# Varying a helical minibinder against dUTP diphosphatase

The starting design was a 93-residue, three-helix minibinder modelled against dUTP diphosphatase from Bacilli.

Target sequence: MRRFEWVPSIDSTGLQLPKRQTAHAAGYDLFTISDVILSPRQVVLVPTGVRVRLQPDECLLVYARSSLALKYQLMLANGVGVIDADYYANAANAGHIFVPLVNIGEQEVELHRGERIAQGVFTKFLLVDEDSSSDRESEARIGGFGSTDARSSFSPR

Starting design: NNLMLKLKKAEAYLDLIEQFINKKAPDSKNMKRKLKKLQRLLQKMFALAKQIDASGGKDEKAKREVKKLAKEFEKDMVELMEDIVEFKEKAAQ

Structure prediction before any mutation:
Amino acid sequence: MRRFEWVPSIDSTGLQLPKRQTAHAAGYDLFTISDVILSPRQVVLVPTGVRVRLQPDECLLVYARSSLALKYQLMLANGVGVIDADYYANAANAGHIFVPLVNIGEQEVELHRGERIAQGVFTKFLLVDEDSSSDRESEARIGGFGSTDARSSFSPR
Amino acid sequence: NNLMLKLKKAEAYLDLIEQFINKKAPDSKNMKRKLKKLQRLLQKMFALAKQIDASGGKDEKAKREVKKLAKEFEKDMVELMEDIVEFKEKAAQ
């Protein structure tokens, strides 16, 4: 199964689940569910209110929108987010997808609830040969603070 | 560091949960009690994360304590999420 869901505790009034802009677009729009203020050089974890179900061989790649960079000088602090099937229902955050935005400009930026902040693209991924050890399967069952977030290579500074 | 990022994500999510409870279930003493416990656990873990960072990652006792608190936090978060799902299902009927 491959779908977006609201995480528990989200007031989704007036919001939509991620959707594509056009009939053949690859990217699903991700929206902020909160009003957010970003000061220069600040990194903010912007909440999307959603989680994603994936097949084990799929991930969601989270990309910046070009309009955020050009208009607001906002970038993804992690470059490209990688969300895999193990992140769904993560015990610490219910699998909630956060978009880490950094303000690389000199002006304060305000984002409003419902504004598009990123796009997600589904893709299949490959493994190196002989990479199906039982040790990895054991680790894949462990959620929460010790799980797959480390793959995004994000470290706020 | 990676631990601090994970704690910040958990904190951001607890803030959203608090907003939900205050707006949609303000009379639920059970959910508020569970939320306050999660907030206290998170504050302890933030303090330990700072100790670990100050030690250059060498404070093994603090690392073991964070792992213990993280398991407790995860268990309690699952329970609170179950309460929230149940509340939303009843409100939708």
């Amino acid at each position: 199964m491959r779908r977006f869901e609201w995480v528990p505790s989200i007031d989704s009034t007036g919001l939509q689940l991620p959707k594509r802009q056009t009939a053949h677009a690859a990217g699903y729009d991700l929206f902020t569910i909160s009003d957010v203020i970003l000061s220069p050089r600040q990194v903010v974890l912007v909440p999307t209110g959603v989680r994603v179900r994936l097949q084990p061989d799929e991930c969601l790649l989270v990309y910046a929108r070009s309009s955020l960079a050009l208009k607001y000088q906002l970038m993804l602090a992690n470059g490209v987010g990688v969300i895999d099937a193990d992140y769904y229902a993560n015990a610490a955050n219910a699998g909630h997808i956060f978009v880490p935005l950094v303000n690389i400009g000199e002006q304060e930026v305000e984002l409003h609830r419902g504004e598009r902040i990123a796009q997600g693209v589904f893709t299949k991924f490959l493994l190196v040969d002989e990479d199906s050890s039982s040790d990895r399967e054991s680790e894949a069952r462990i959620g929460g603070f010790g799980s797959t977030d480390a793959r995004s290579s994000f470290s706020p500074r | 560091n990676n631990l601090m990022l994970k704690l910040k994500k958990a904190e951001a999510y607890l803030d959203l949960i608090e907003q939900f409870i205050n707006k949609k279930a303000p009379d639920s003493k059970n959910m508020k009690r569970k939320l306050k416990k999660l907030q206290r656990l998170l504050q302890k873990m933030f303090a330990l994360a700072k100790q670990i960072d100050a030690s250059g990652g060498k404070d093994e006792k603090a690392k073991r304590e964070v792992k213990k608190l993280a398991k407790e936090f995860e268990k309690d978060m699952v329970e609170l999420m179950e309460d929230i799902v149940e509340f939303k299902e009843k409100a939708a009927q």

Every structure and outcome here came from computational prediction, and none was measured.

Helix 1 lay across the target's strand residues L45, P47 and F98 and reached its loop from V7 to D11. Helix 3 touched that loop too, along with a second loop at A91 and A92. Side chains from all three helices gathered around the target's F145.

## K9I

With K9I in helix 1, the design was predicted to bind more tightly than the start. The lysine had rested against the target's L45 and F98 and formed a salt bridge with D149. Isoleucine kept only F98, which the binder's Y13 and L16 now touched as well. A more hydrophobic cluster around that ring may have outweighed the lost salt bridge. This design became the running best.

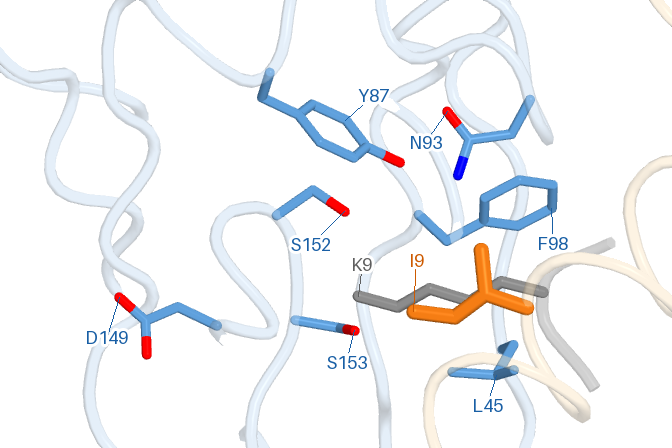
K9I near the target's L45, F98 and D149, with the old side chain gray, the new one orange and target residues blue. Only one of the repeated predictions is pictured each time, with dashes for its possible hydrogen bonds; the text goes by what most predictions agree on, which may be fewer bonds.

## A12Y

A12Y in helix 1 greatly reduced predicted binding and was dropped. The alanine had sat against the target's F98, and with tyrosine the binder could not be placed reliably. There was probably too little room for a large ring.

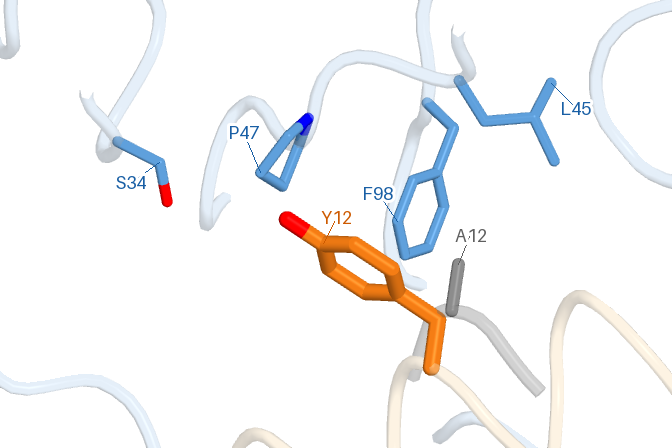
A12Y beside the target's L45, P47 and F98.

## E74D

Predicted binding was essentially unchanged by E74D in helix 3. Glutamate had touched the target's A91 and F145 and hydrogen-bonded to the backbone of G146. The shorter aspartate kept these and added contact with G144 and a bond to the F145 backbone. The extra contacts brought no clear benefit, and E74 stayed.

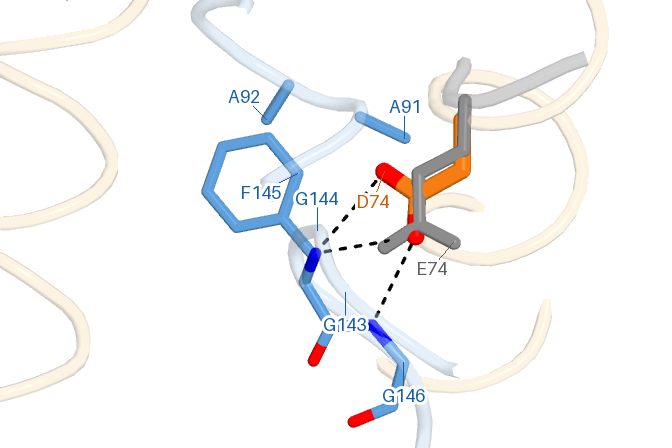
E74D with the target's A91, G144, F145 and G146.

## Y13K

The Y13K design was expected to be a much weaker binder. From helix 1, tyrosine had touched the target's V7, N93, A94, H96 and F98 and hydrogen-bonded to S9. Lysine gave no dependable model of the complex, perhaps because it put a charge where a broad ring had been sheltered. The running best kept Y13.

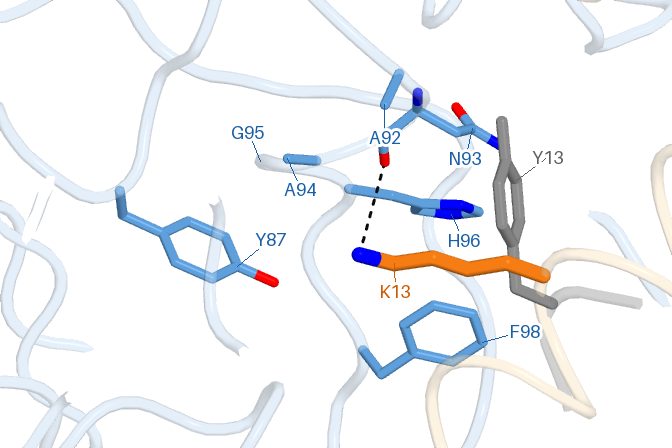
Y13K among the target's N93, A94, H96 and F98.

## M77N

M77N in helix 3 improved predicted binding and was carried forward. Methionine had leaned on the target's A92, whereas asparagine hydrogen-bonded to the backbone of A91. A short amide plausibly suited the exposed backbone of this loop. The binder's Y13 also shifted, meeting the target's A92 and leaving V7, S9 and H96.

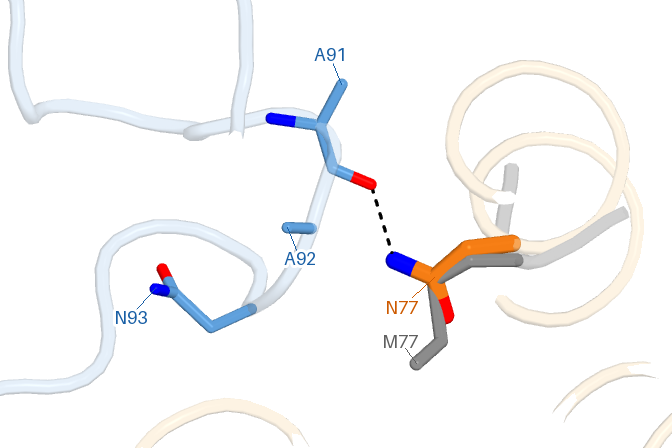
M77N next to the target's A91, A92 and N93.

## Y13M

Y13M left predicted binding about where it was and was not adopted. Tyrosine had contacted the target's A92, N93, A94 and F98, while methionine reached N93, H96 and F98. Set beside the lysine result, this suggested that the position needed hydrophobic bulk more than a ring or a hydroxyl.

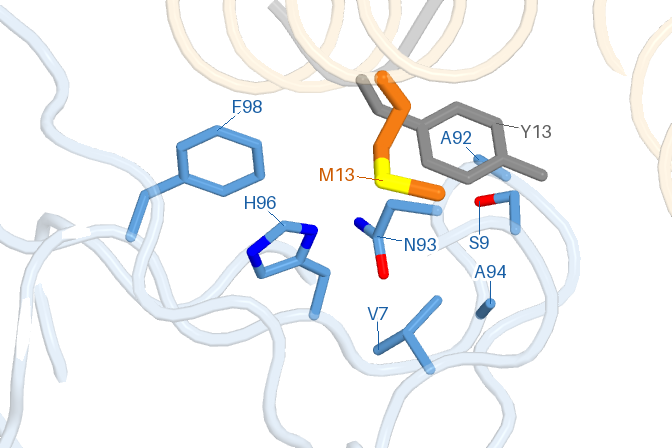
Y13M with the target's N93, A94, H96 and F98.

## K75E

The charge reversal K75E made no appreciable difference to predicted binding. Neither side chain had a lasting contact with the target from this spot on helix 3, which likely explained the indifference. K75 was retained.

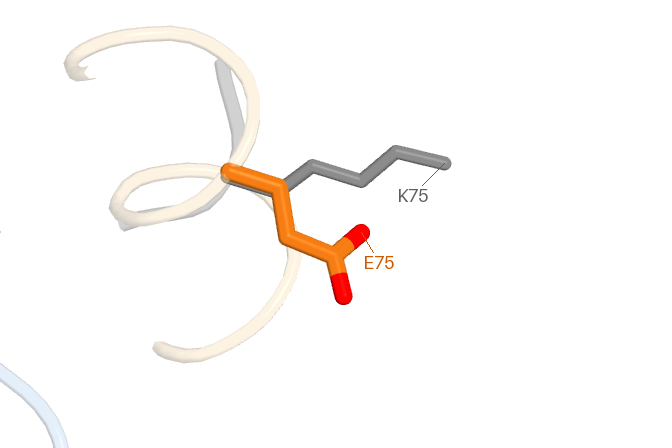
K75E, with no target residue close enough to be drawn.

## L16Y

With L16Y in helix 1, the design was predicted to bind far more weakly and was set aside. Leucine had nestled against the target's P47 and F98. Tyrosine kept P47, reached I10 and I33 and hydrogen-bonded to S34, but lost F98. The new contacts apparently could not replace leucine's fit on the hydrophobic strand surface.

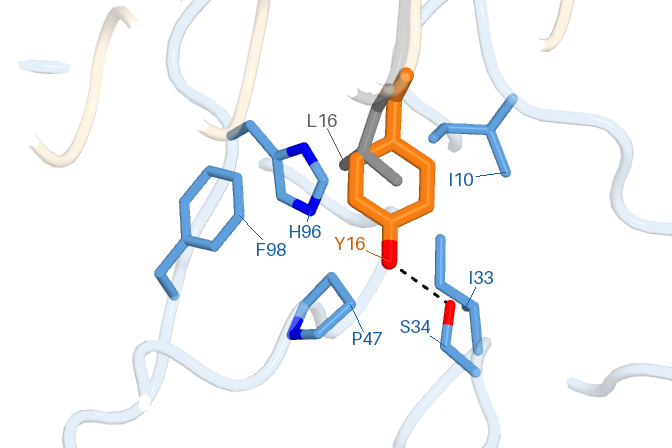
L16Y among the target's I10, I33, S34, P47 and F98.

## A10I

A10I in helix 1 reduced predicted binding, so alanine stayed. Its methyl group had touched the target's F145, but isoleucine met A92 instead, and the binder's K6 also lost its packing against F145. The branched side chain may have crowded the space around that ring.

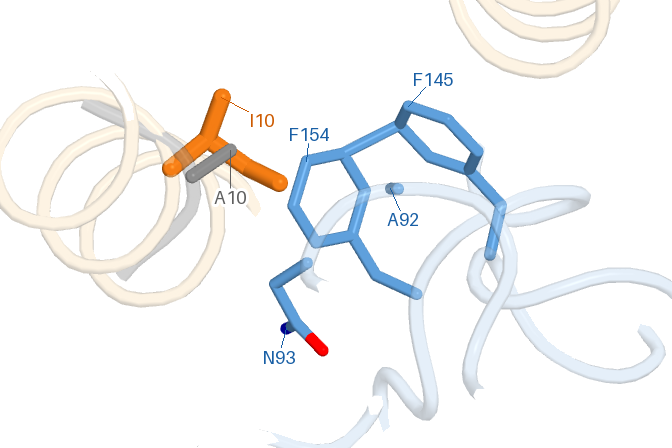
The binder's A10I near the target's A92 and F145.

## L16H

A much weaker binder was expected from L16H, and it was not kept. Histidine touched the target's I10 and P47 but, like tyrosine, gave up leucine's contact with F98. A flat ring bearing polar atoms seemed a poor match for this greasy patch.

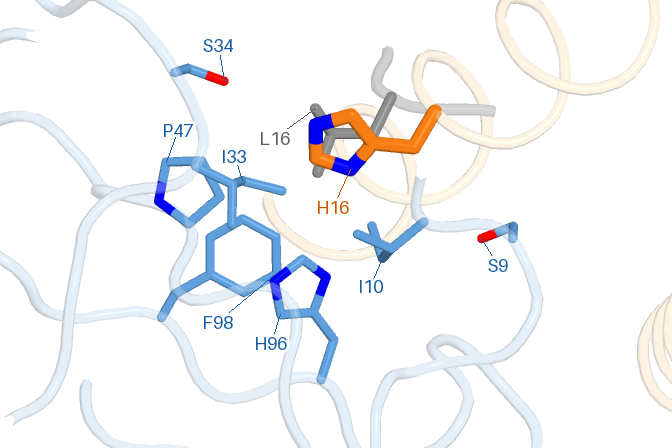
L16H beside the target's I10, P47 and F98.

## K88R

Predicted binding held about level with K88R in helix 3. Arginine hydrogen-bonded to the backbone of the target's P8 and I10 just as lysine had, so either long, positively charged donor appeared to serve. The running best kept lysine.

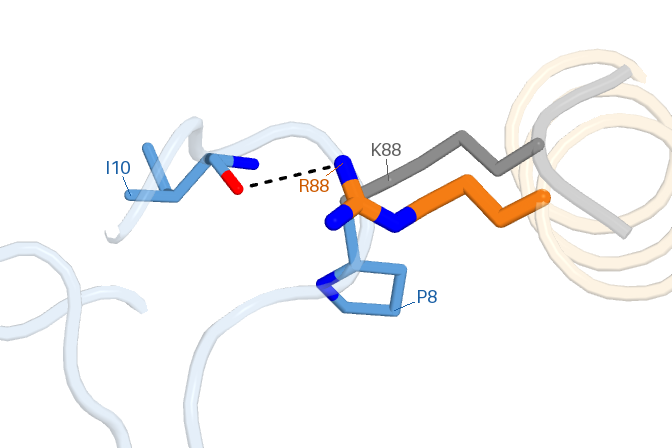
K88R with the target's P8 and I10.

## L16Y+E74V

Together, L16Y+E74V sharply reduced predicted binding, and neither was carried forward. The binder's L16 had covered the target's P47 and F98, while its E74 had lain against A91 and G143 to F145, bonding to the F145 backbone. No trustworthy arrangement emerged for the new design. Valine's side chain cannot form hydrogen bonds, but L16Y had been very costly alone, so the effect of E74V remained unknown.

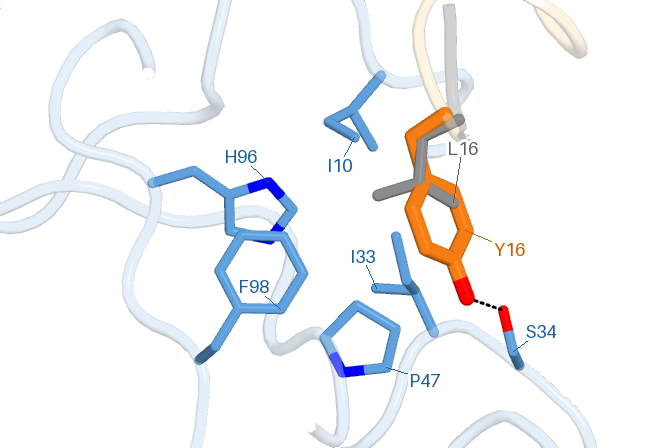
L16Y near the target's I33, P47 and F98.

## N77Y

The N77Y design was predicted to bind much more weakly, leaving asparagine in place. Tyrosine spread over the target's A91, A92 and N93 and exchanged the backbone hydrogen bond at A91 for one at A94. Nearby, the binder's E74 lost the target's G144, and the binder's V78 lost A91. The bulky ring may have disturbed how helix 3 sat on these loops.

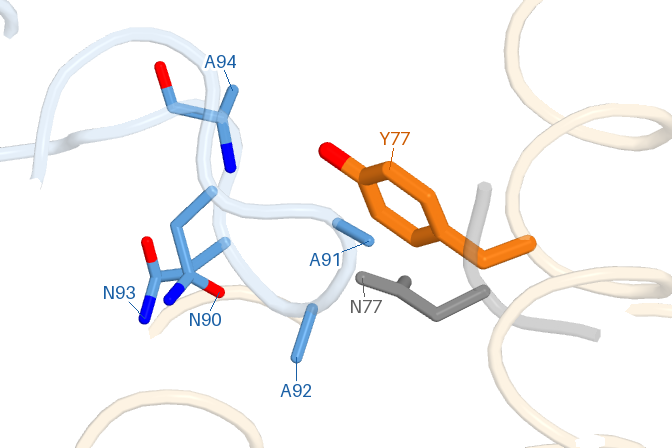
N77Y along the target's loop from N90 to A94.

## L5Y+Y13F

L5Y+Y13F, both in helix 1, improved predicted binding and gave the new running best. Binder position 5 switched from the target's P156 to L45, which the binder's I9 now touched too. Phenylalanine at position 13 kept the target's N93, A94 and F98 but let go of A92. Better coverage of L45 or removal of a sheltered hydroxyl could have helped, but neither mutation was tested alone.

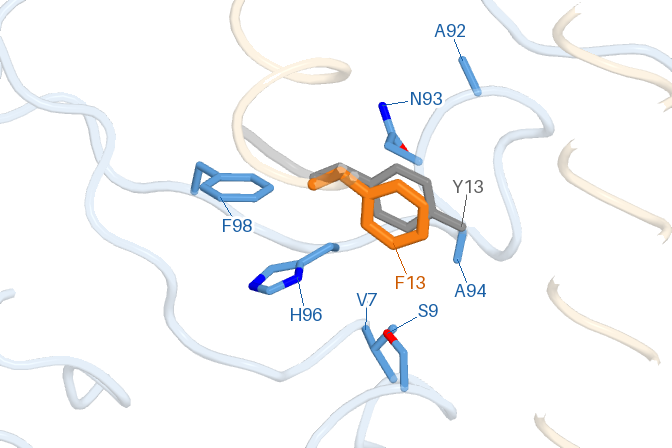
Y13F among the target's A92, N93, A94 and F98.

## L16Y with Y5 and F13 in place

On this background, L16Y was expected to make a far weaker binder, and leucine was kept. Tyrosine touched the target's I10 and I33 and bonded to the D11 backbone, but lost leucine's contacts with P47 and F98. As before, a ring here went with losing F98, and a new hydrogen bond did not appear to compensate.

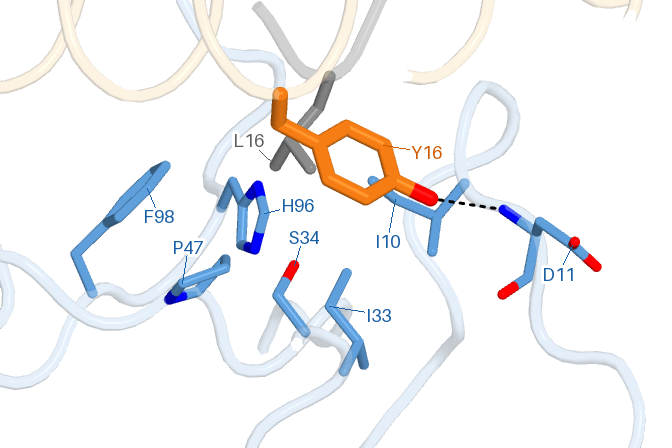
L16Y with the target's I10, D11, I33, P47 and F98.

## I17T

With I17T in helix 1, the design was predicted to bind more tightly and became the running best. Isoleucine had only grazed the target's S9, whereas threonine settled against it and formed a hydrogen bond. The binder's F20 also gained contact with the target's I10 and D11. A small hydroxyl-bearing side chain was probably a better partner for the serine.

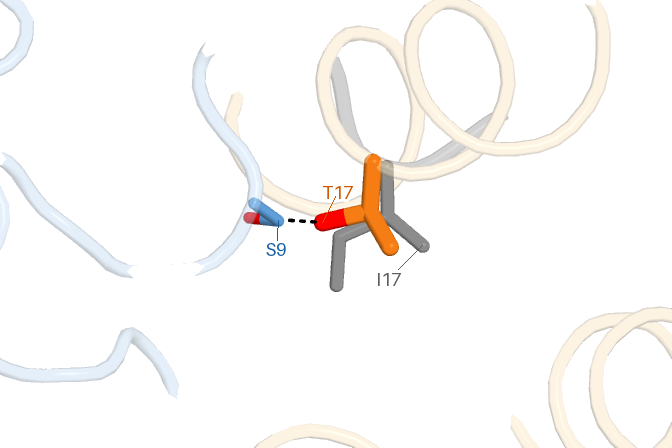
I17T beside the target's S9.

## I9L+M81F

Predicted binding was reduced by I9L+M81F, and the pair was dropped. In helix 1, leucine kept the target's L45 and F98 but lost N93. In helix 3, phenylalanine added the target's V7, P8 and F154 to methionine's S9 and A94. Meanwhile, the binder's T17 lost its hold on S9 entirely. The larger ring may have displaced that loop, though the mutations' effects could not be separated.

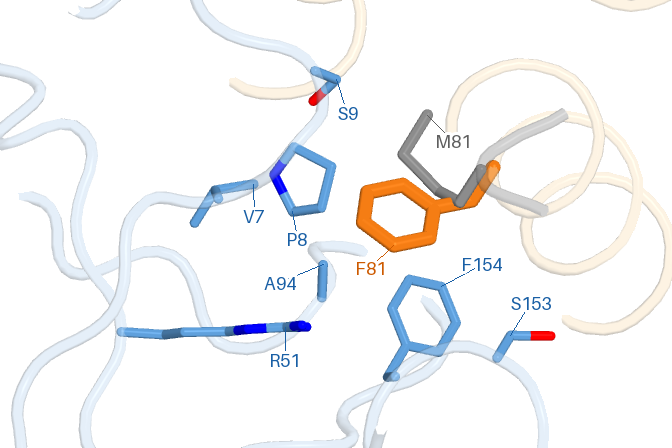
M81F among the target's V7, P8, S9, A94 and F154.

## L7V+F20K

The design carrying L7V+F20K in helix 1 was expected to be a weaker binder and was not kept. Valine lost leucine's contact with the target's F145. Lysine kept phenylalanine's contacts with the target's S9 and I10, lost D11, and bonded to the backbone of P8 and I10, while the binder's K88 lost its own bond to P8. Thinner packing around F145, competition between the lysines, or both could have been responsible.

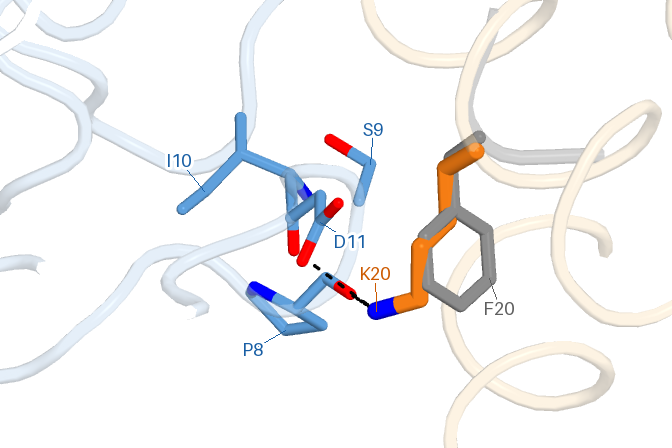
F20K along the target's P8, S9, I10 and D11.

## L5Y+K9I+Y13F+I17T+M77N

The best design overall carried these five mutations. It was predicted to bind much more tightly than the start, and its interface was modelled with confidence.

Final design: NNLMYKLKIAEAFLDLTEQFINKKAPDSKNMKRKLKKLQRLLQKMFALAKQIDASGGKDEKAKREVKKLAKEFEKDNVELMEDIVEFKEKAAQ

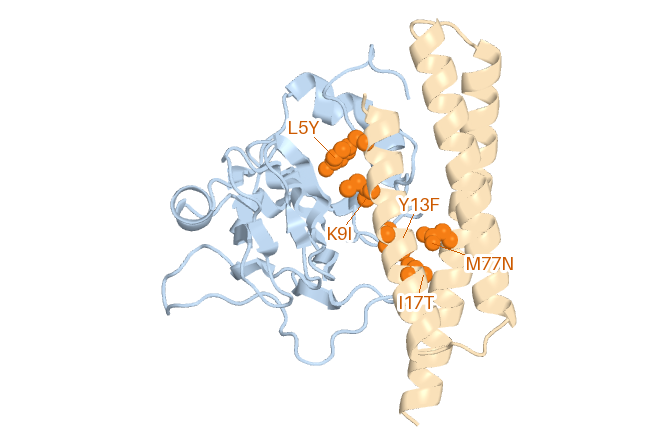
The final complex, with the target pale blue, the binder pale orange and the side chains that differ from the start as orange spheres.

## What this target wants from a binder

The predictions favored hydrophobic cover for the target's L45, P47 and F98. On the binder, that meant isoleucine at 9, a small alanine at 12, leucine at 16, and a large, mostly nonpolar residue at 13, where tyrosine and methionine were comparable. Tyrosine at 5 and phenylalanine at 13 were favored as a pair.

Along the target's loops, the predictions favored compact hydrogen-bonding partners: threonine at binder position 17 for the target's S9, and asparagine at 77 for the backbone of A91 and A92. Either acid served at binder position 74, and either lysine or arginine at 88. The target's F145 stayed enclosed by the binder's K6, L7, A10, M45, A70, F73 and E74.

The binder changes to avoid, by these predictions, were tyrosine at 12 or 77, tyrosine or histidine at 16 and lysine at 13, with smaller penalties for A10I, I9L+M81F and L7V+F20K. Larger side chains often reached more of the target and still fared worse, so preserving the fit of neighboring residues appeared to matter more than adding contacts.